Design review of a minibinder against a WxcM-like domain-containing protein

The target is a WxcM-like domain-containing protein from Hymenobacteraceae.

Target sequence: MASVPYILKFDQFGSASEGFITTTQYADRLPFAVRRVFWTYDTPIDALRGNHANKTTEEVLVAVTGSVTIEAETSRGKNTFTLSSPNTGLYIPALCWTQITFSPDAVAICLASTDFDPQDYVHSYEEFKQLTAPR

Starting binder sequence: GKYRVIEVKPPNGPIRVPVPDEVPDNLFFSYQMMADAAEKKAKNMSPEERKAYLEKAKKAIENIVKLYLERKKQ

Backbone model:
Amino acid sequence: MASVPYILKFDQFGSASEGFITTTQYADRLPFAVRRVFWTYDTPIDALRGNHANKTTEEVLVAVTGSVTIEAETSRGKNTFTLSSPNTGLYIPALCWTQITFSPDAVAICLASTDFDPQDYVHSYEEFKQLTAPR
Amino acid sequence: GKYRVIEVKPPNGPIRVPVPDEVPDNLFFSYQMMADAAEKKAKNMSPEERKAYLEKAKKAIENIVKLYLERKKQ
């Protein structure tokens, strides 16, 4: 069975008067060991990001501030997710086509299962559909 | 169907985007958060920049709603 995207909840500690810490680690919450971390910020409100799938890379996306909306498609179907809390993440499996929008104040962190590899990207939706087609 | 409106309150709230009720609550609230963030950012702009930016924000939110509805049909 193909993997599907799903929401993760992380441990959060603190209070409004003290501030918060949110943590995660491979052994408890993440379904993969993290090899790469990157973050997105100051995204123009009319930009649409994503528009690709990964052949093998898995990701967890977290909105540290603001909000992020993810349209996701796998061989199992289409779903839409929102992230607006730092203690919530979205697991994005390999072979998941995404379109992503950000609020102007969004800062998003991505935890990825592989080093950067441009050969791992599928930028053609037609190719994505071929790769995920039933046998 | 009925609709809800994504809007920013006065005094300079030109964003009003009608959203059909079939858009789920979590998406509606996310789009409202986008509008609120855009208005906050616009407060630091000149009047002409503010007008242009808020119109861009309105169109971006309209487009996101449109894309969701189109994908739901597929």

All structures and binding changes described here are computational predictions, not experimental observations.

The first design changes binder asparagine 26 to leucine, and predicted binding is reduced. Asn26, in the first helix, only grazes target Thr82, and the variant has no reliable pose, so the contacts do not explain the loss. The starting sequence remains the template, the best design so far and the one on which each new design is built.

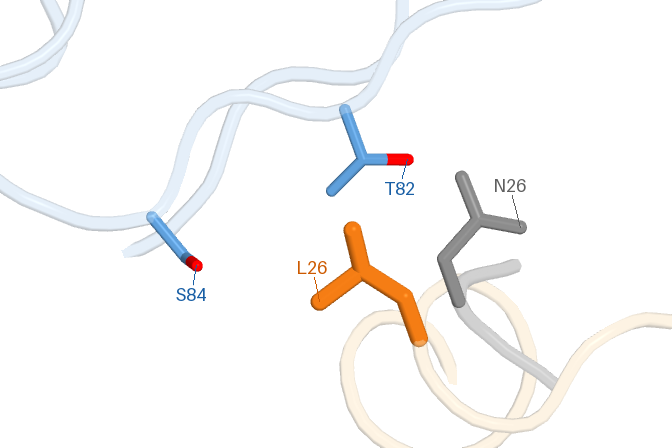
Asparagine 26 to leucine near target Thr82 and Ser84, with the old side chain gray, the new one orange and target residues blue. Only one of the repeated predictions is pictured each time, with dashes for its possible hydrogen bonds; only those that persist from model to model count as bonds in the text.

With tyrosine 53 changed to valine, one would expect weaker binding than with the template. Tyr53, in the binder's second helix, rests against target Ile45. The variant cannot be placed with confidence, but valine is probably too short to cover that hydrophobic side chain. Tyr53 stays.

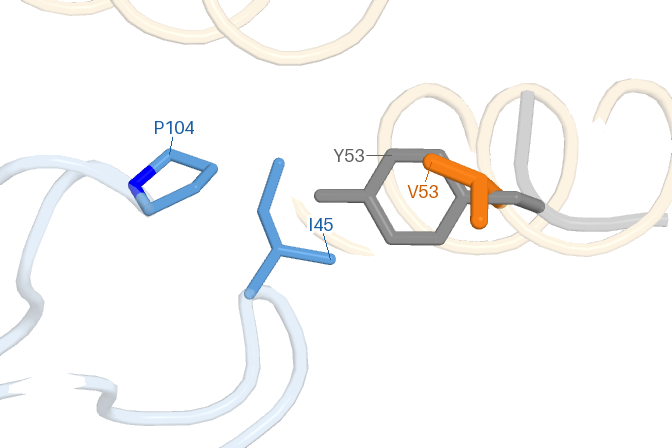
Tyrosine 53 to valine, overlaid on the template's pose, with target Ile45 and Pro104.

Consider serine 30 to histidine together with arginine 71 to lysine. Predicted affinity rises, and this design becomes the template. Binder Ser30 hydrogen bonds to target Thr69 and touches Thr82. His30 instead hydrogen bonds to target Ser67 and Thr101 and lies against Ser67, Val68, Thr69, Thr82 and Phe102. A flat ring with polar nitrogens seems well suited to this hydroxyl-rich surface. Binder Lys71 keeps the salt bridge to target Glu71 and adds a hydrogen bond to Gln99. Elsewhere, binder Ala37 gains contact with target Asp105, while binder Gln74 loses its hydrogen bond to target Lys78. The comparison cannot divide the credit between the mutations.

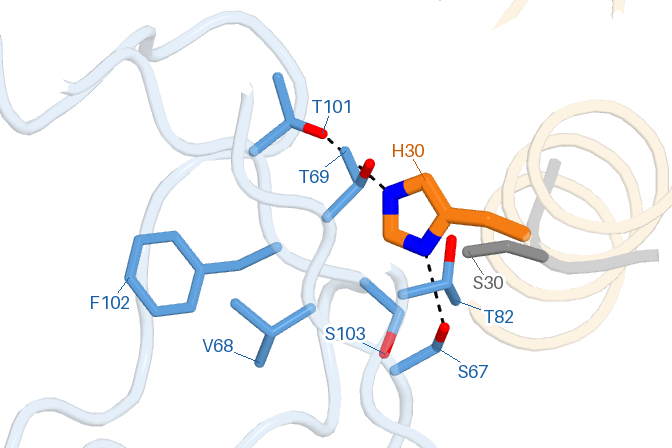
Serine 30 to histidine among target Ser67, Val68, Thr69, Thr82, Thr101 and Phe102.

For leucine 27 to asparagine, the computed change in binding is a large decrease. Binder Leu27 sits against target Thr80, on a strand. No dependable pose emerges for the variant, but a polar amide is probably a poor substitute for leucine's nonpolar contact with the threonine.

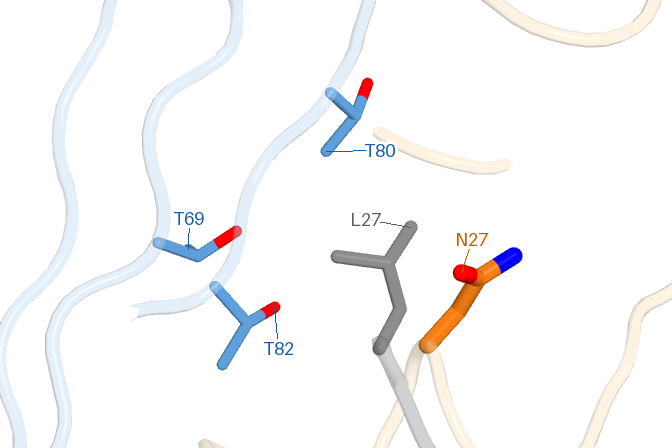
Leucine 27 to asparagine, overlaid on the template's pose, with target Thr69, Thr80 and Thr82.

In silico, leucine 27 to phenylalanine plus phenylalanine 29 to methionine should lower affinity sharply. In the template, Leu27 meets target Thr80, while Phe29 only brushes target Ser84. The new contacts are uncertain. An aromatic ring may fit badly where leucine sits, although either mutation could be responsible, and neither is kept.

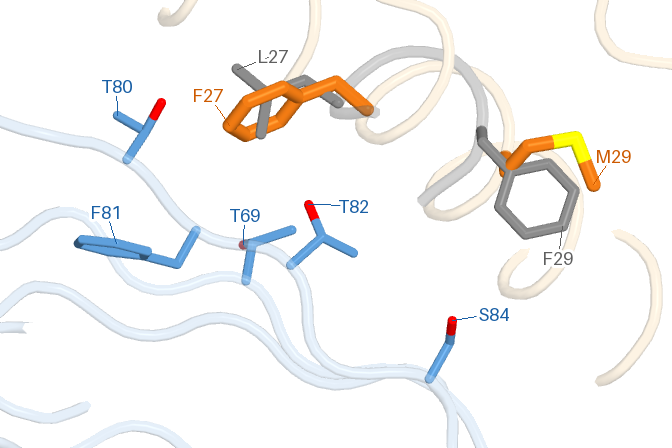
Leucine 27 to phenylalanine and phenylalanine 29 to methionine, with target Thr69, Thr80, Thr82 and Ser84.

Pairing alanine 38 to glutamate with lysine 71 to aspartate is predicted to be a strongly affinity-reducing change. Binder Ala38 hardly reaches target Pro104, whereas binder Lys71 bonds with target Glu71 and Gln99. The variant has no trustworthy pose. Aspartate would plausibly turn the salt bridge into a repulsion, and the larger, charged residue at position 38 may add a cost of its own.

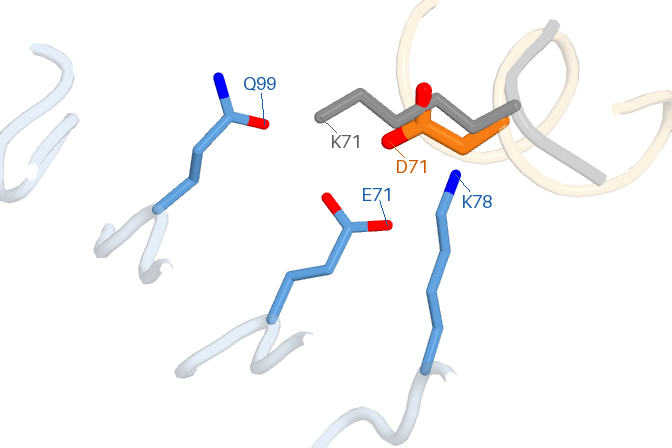
Lysine 71 to aspartate, overlaid on the template's pose, with target Glu71, Lys78 and Gln99.

After histidine 30 is changed to arginine, modelled binding is greatly reduced. Binder His30 fits closely between target Ser67 and Thr101, hydrogen bonding to both. Arginine can also donate hydrogen bonds, but it is probably too long for this site. Its position cannot be established, and His30 stays.

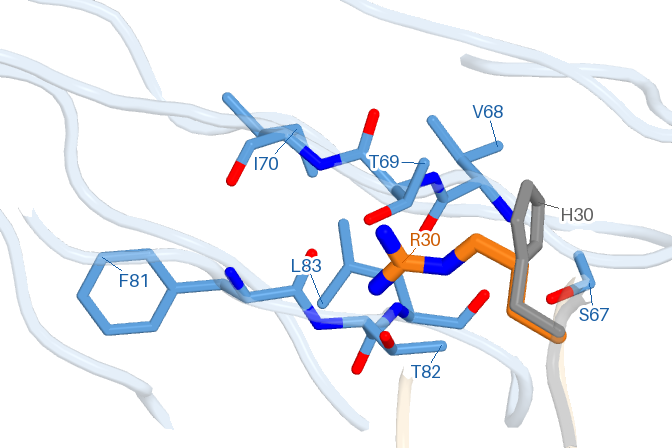
Histidine 30 to arginine, overlaid on the template's pose, with target Ser67, Val68, Thr69 and Thr82.

One would expect the design carrying leucine 27 to lysine and phenylalanine 29 to tryptophan to bind far more weakly than the template. It yields no convincing complex. Lysine would bring a charge to the place where binder Leu27 covers target Thr80, and tryptophan would add bulk near target Ser84. Their effects are not separated, but the result agrees with a preference for leucine at position 27.

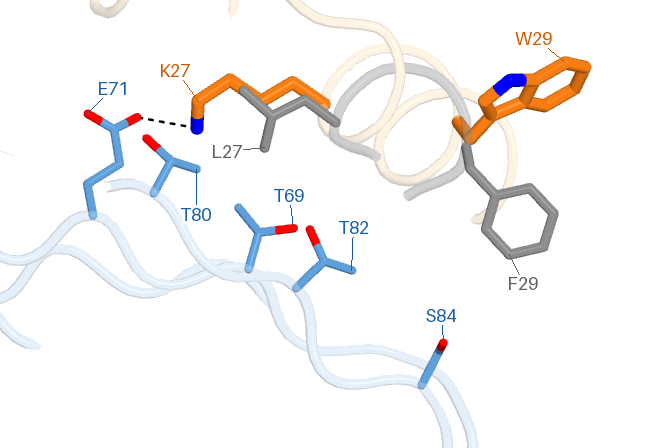
Leucine 27 to lysine and phenylalanine 29 to tryptophan, with target Thr69, Glu71, Thr80, Thr82 and Ser84.

Take alanine 38 to isoleucine. Predicted affinity falls far below the template's, and the pose becomes uncertain. The faint contact of binder Ala38 with target Pro104 does not account for so large a loss. One possibility is that there is room here only for a small side chain.

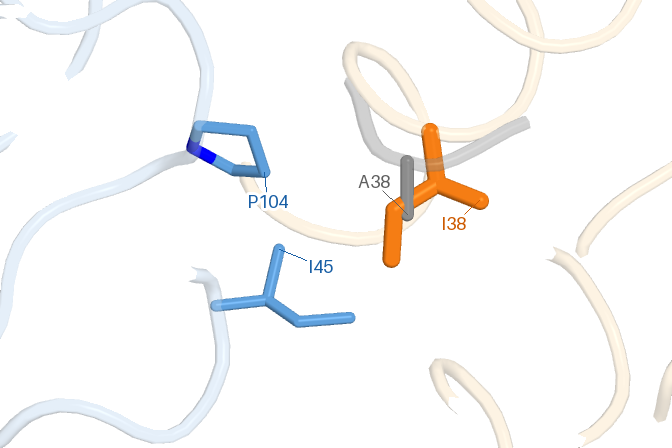
Alanine 38 to isoleucine near target Ile45 and Pro104.

For isoleucine 64 to phenylalanine, the computed change in binding is a large increase, making this the template. Binder Ile64 touches only target Thr101. Phe64 keeps that contact and extends to Asp46 in a target loop, while binder Leu27 gains contact with target Thr69. The ring appears to fill space between strand and loop that isoleucine leaves open. As the only mutation in the design, it can take the credit.

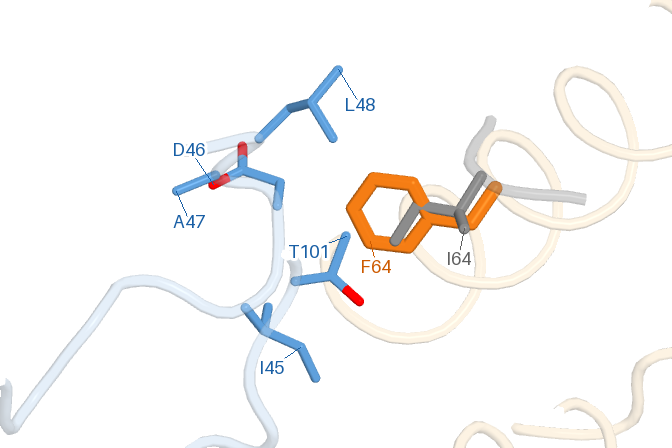
Isoleucine 64 to phenylalanine with target Ile45, Asp46, Ala47, Leu48 and Thr101.

In silico, phenylalanine 29 to asparagine with lysine 71 to arginine should leave affinity about the same. Neither residue at binder position 29 makes lasting contact with the target. Binder Arg71 retains the salt bridge to target Glu71 and adds a backbone hydrogen bond with Lys78, but only touches Gln99, to which lysine hydrogen bonds. This may be an even trade, or the mutations may offset each other. The template is unchanged.

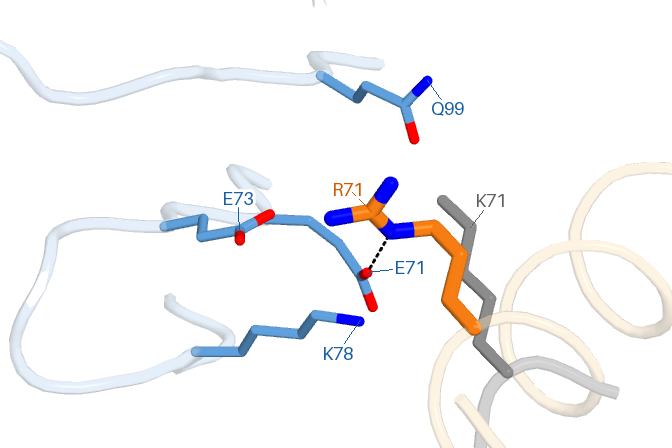
Lysine 71 to arginine with target Glu71, Glu73, Lys78 and Gln99.

Pairing proline 10 to serine with lysine 71 to arginine is predicted to be an affinity-enhancing change, and both mutations enter the template. Here binder Arg71 keeps both the salt bridge to target Glu71 and the hydrogen bond to Gln99, and adds packing and a backbone hydrogen bond with Lys78. Binder position 10, in a loop, has no persistent target contact as either residue. The richer network may help, but arginine brings no net gain in the previous design, so an indirect contribution from Ser10 remains possible.

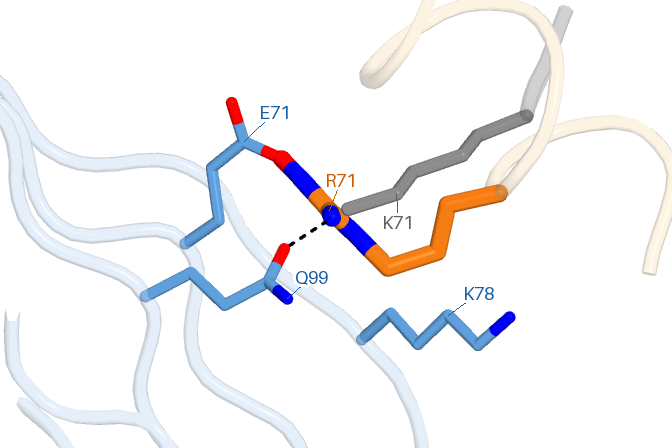
Lysine 71 to arginine with target Glu71, Lys78 and Gln99.

After lysine 56 is changed to threonine, predicted binding is reduced. Binder Lys56 lies against target Asp46 and forms a salt bridge with it. Thr56 preserves the contact but not the charge pair, which suggests that the positive charge matters. Lys56 stays.

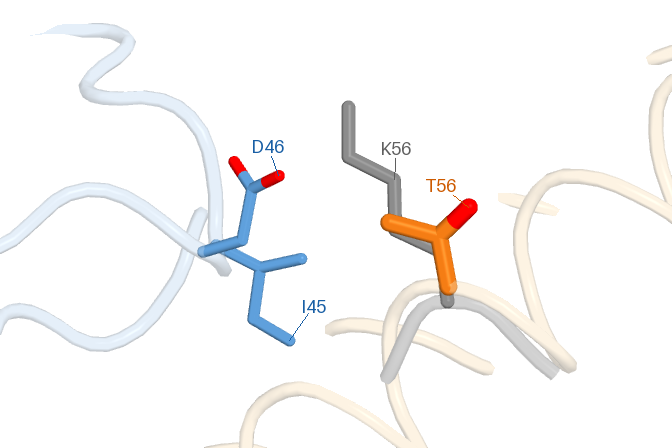
Lysine 56 to threonine beside target Ile45 and Asp46.

With lysine 56 to arginine and phenylalanine 64 to leucine, one would expect weaker binding than with the template. Binder Arg56 keeps the salt bridge to target Asp46 but loses the packing. Binder Phe64 spans target Asp46, Ala47, Leu48 and Thr101 in the current template, whereas Leu64 reaches only Thr101. Reduced contact with the target loop, from either mutation or both, probably outweighs a new hydrogen bond between binder Asn26 and target Thr82.

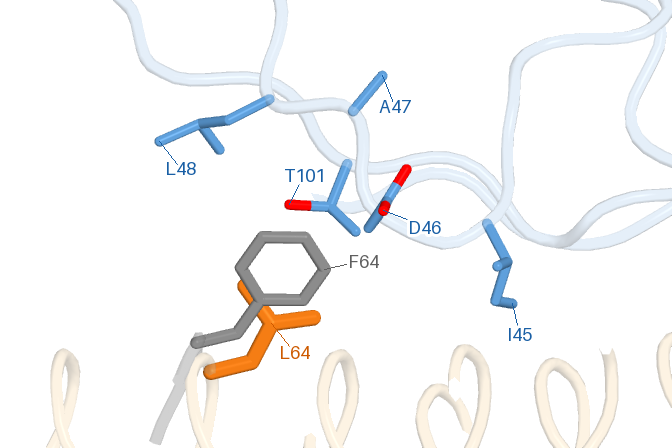
Phenylalanine 64 to leucine with target Ile45, Asp46, Ala47, Leu48 and Thr101.

Consider leucine 27 to phenylalanine with phenylalanine 64 to arginine. Modelled affinity drops steeply, with no well-defined pose. Both sites provide packing in the template, Leu27 against target Thr69 and Thr80, and Phe64 against the target's Asp46 loop and Thr101. Arginine might seem a partner for Asp46, but it probably suits the nonpolar Ala47 and Leu48 poorly. The loss cannot be assigned to one mutation.

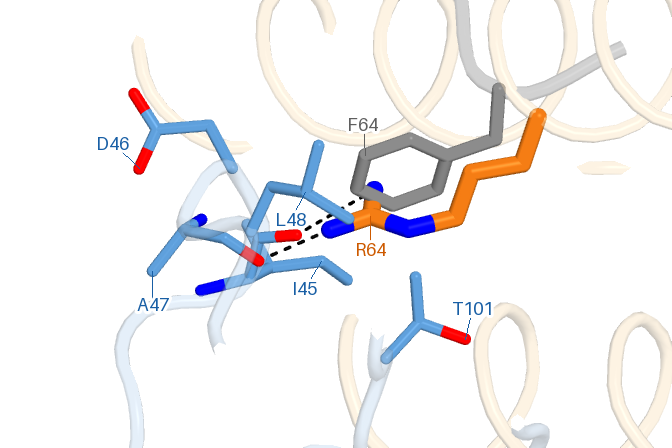
Phenylalanine 64 to arginine with target Ile45, Asp46, Ala47, Leu48 and Thr101.

For histidine 30 to leucine with alanine 57 to methionine, the computed change in binding is a large decrease. Leucine cannot make the side-chain hydrogen bonds that binder His30 offers target Ser67 and Thr101. Binder Ala57 just skims target Ile45, where methionine might cause crowding. With the pose unresolved, either explanation is possible.

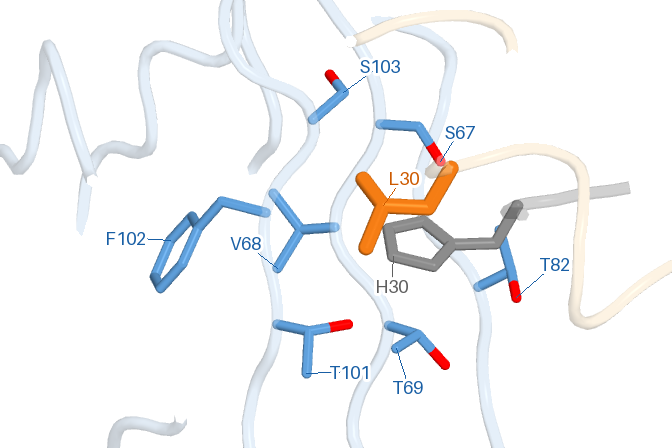
Histidine 30 to leucine, overlaid on the template's pose, with target Ser67, Val68, Thr69, Thr101 and Phe102.

In silico, histidine 30 to arginine, now made on the template containing Phe64, should again lower affinity sharply. Binder His30 still bonds to target Ser67 and Thr101 and nestles against Val68, Thr69 and Phe102, while the variant has no settled placement. Gains elsewhere do not appear to make this site more tolerant of arginine.

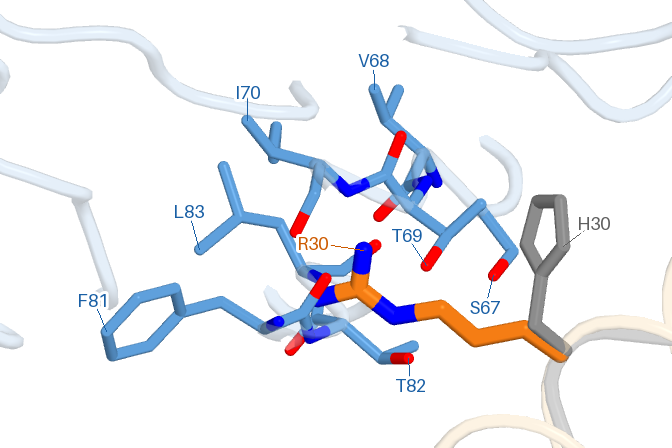
Histidine 30 to arginine, overlaid on the template's pose, with target Ser67, Val68, Thr69 and Thr82.

The best design overall carries proline 10 to serine, serine 30 to histidine and isoleucine 64 to phenylalanine, with position 71 back at its starting arginine. It is predicted to bind far better than the starting design, and its interface is modelled with confidence.

Final binder sequence: GKYRVIEVKSPNGPIRVPVPDEVPDNLFFHYQMMADAAEKKAKNMSPEERKAYLEKAKKAIENFVKLYLERKKQ

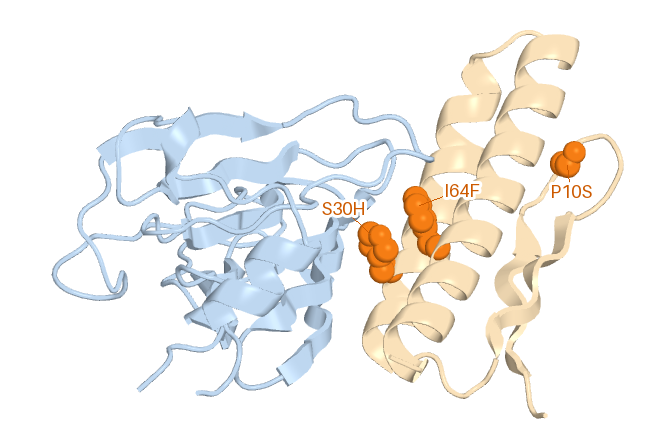
The whole final complex, with the target pale blue, the binder pale orange and side chains that differ from the start as orange spheres.

The predictions favor a binder whose two helices cover the target's threonine-rich strands and neighboring loops. On the first helix, they favor leucine at 27 against target Thr69 and Thr80, and histidine at 30 to bridge target Ser67 and Thr101. Asparagine is preferred to leucine at 26, where it hydrogen bonds with target Thr80 and Thr82 in the final complex. On the second helix, they favor aromatic residues, tyrosine at 53 over target Ile45 and especially phenylalanine at 64 between target Thr101 and the Asp46 loop. Positive side chains at binder positions 56 and 71 pair with target Asp46 and Glu71. Binder Met33, Met34, Ala37 and Ala60 also supply packing, though alternatives there are untested.

The predictions argue against arginine at binder position 30, asparagine at 27, a bulky residue at 38, and shortening 53 to valine or 56 to threonine. On the less direct evidence of paired mutations, they also disfavor phenylalanine or lysine at 27, leucine at 30, methionine at 57, loss of the ring at 64 and a negative charge at 71.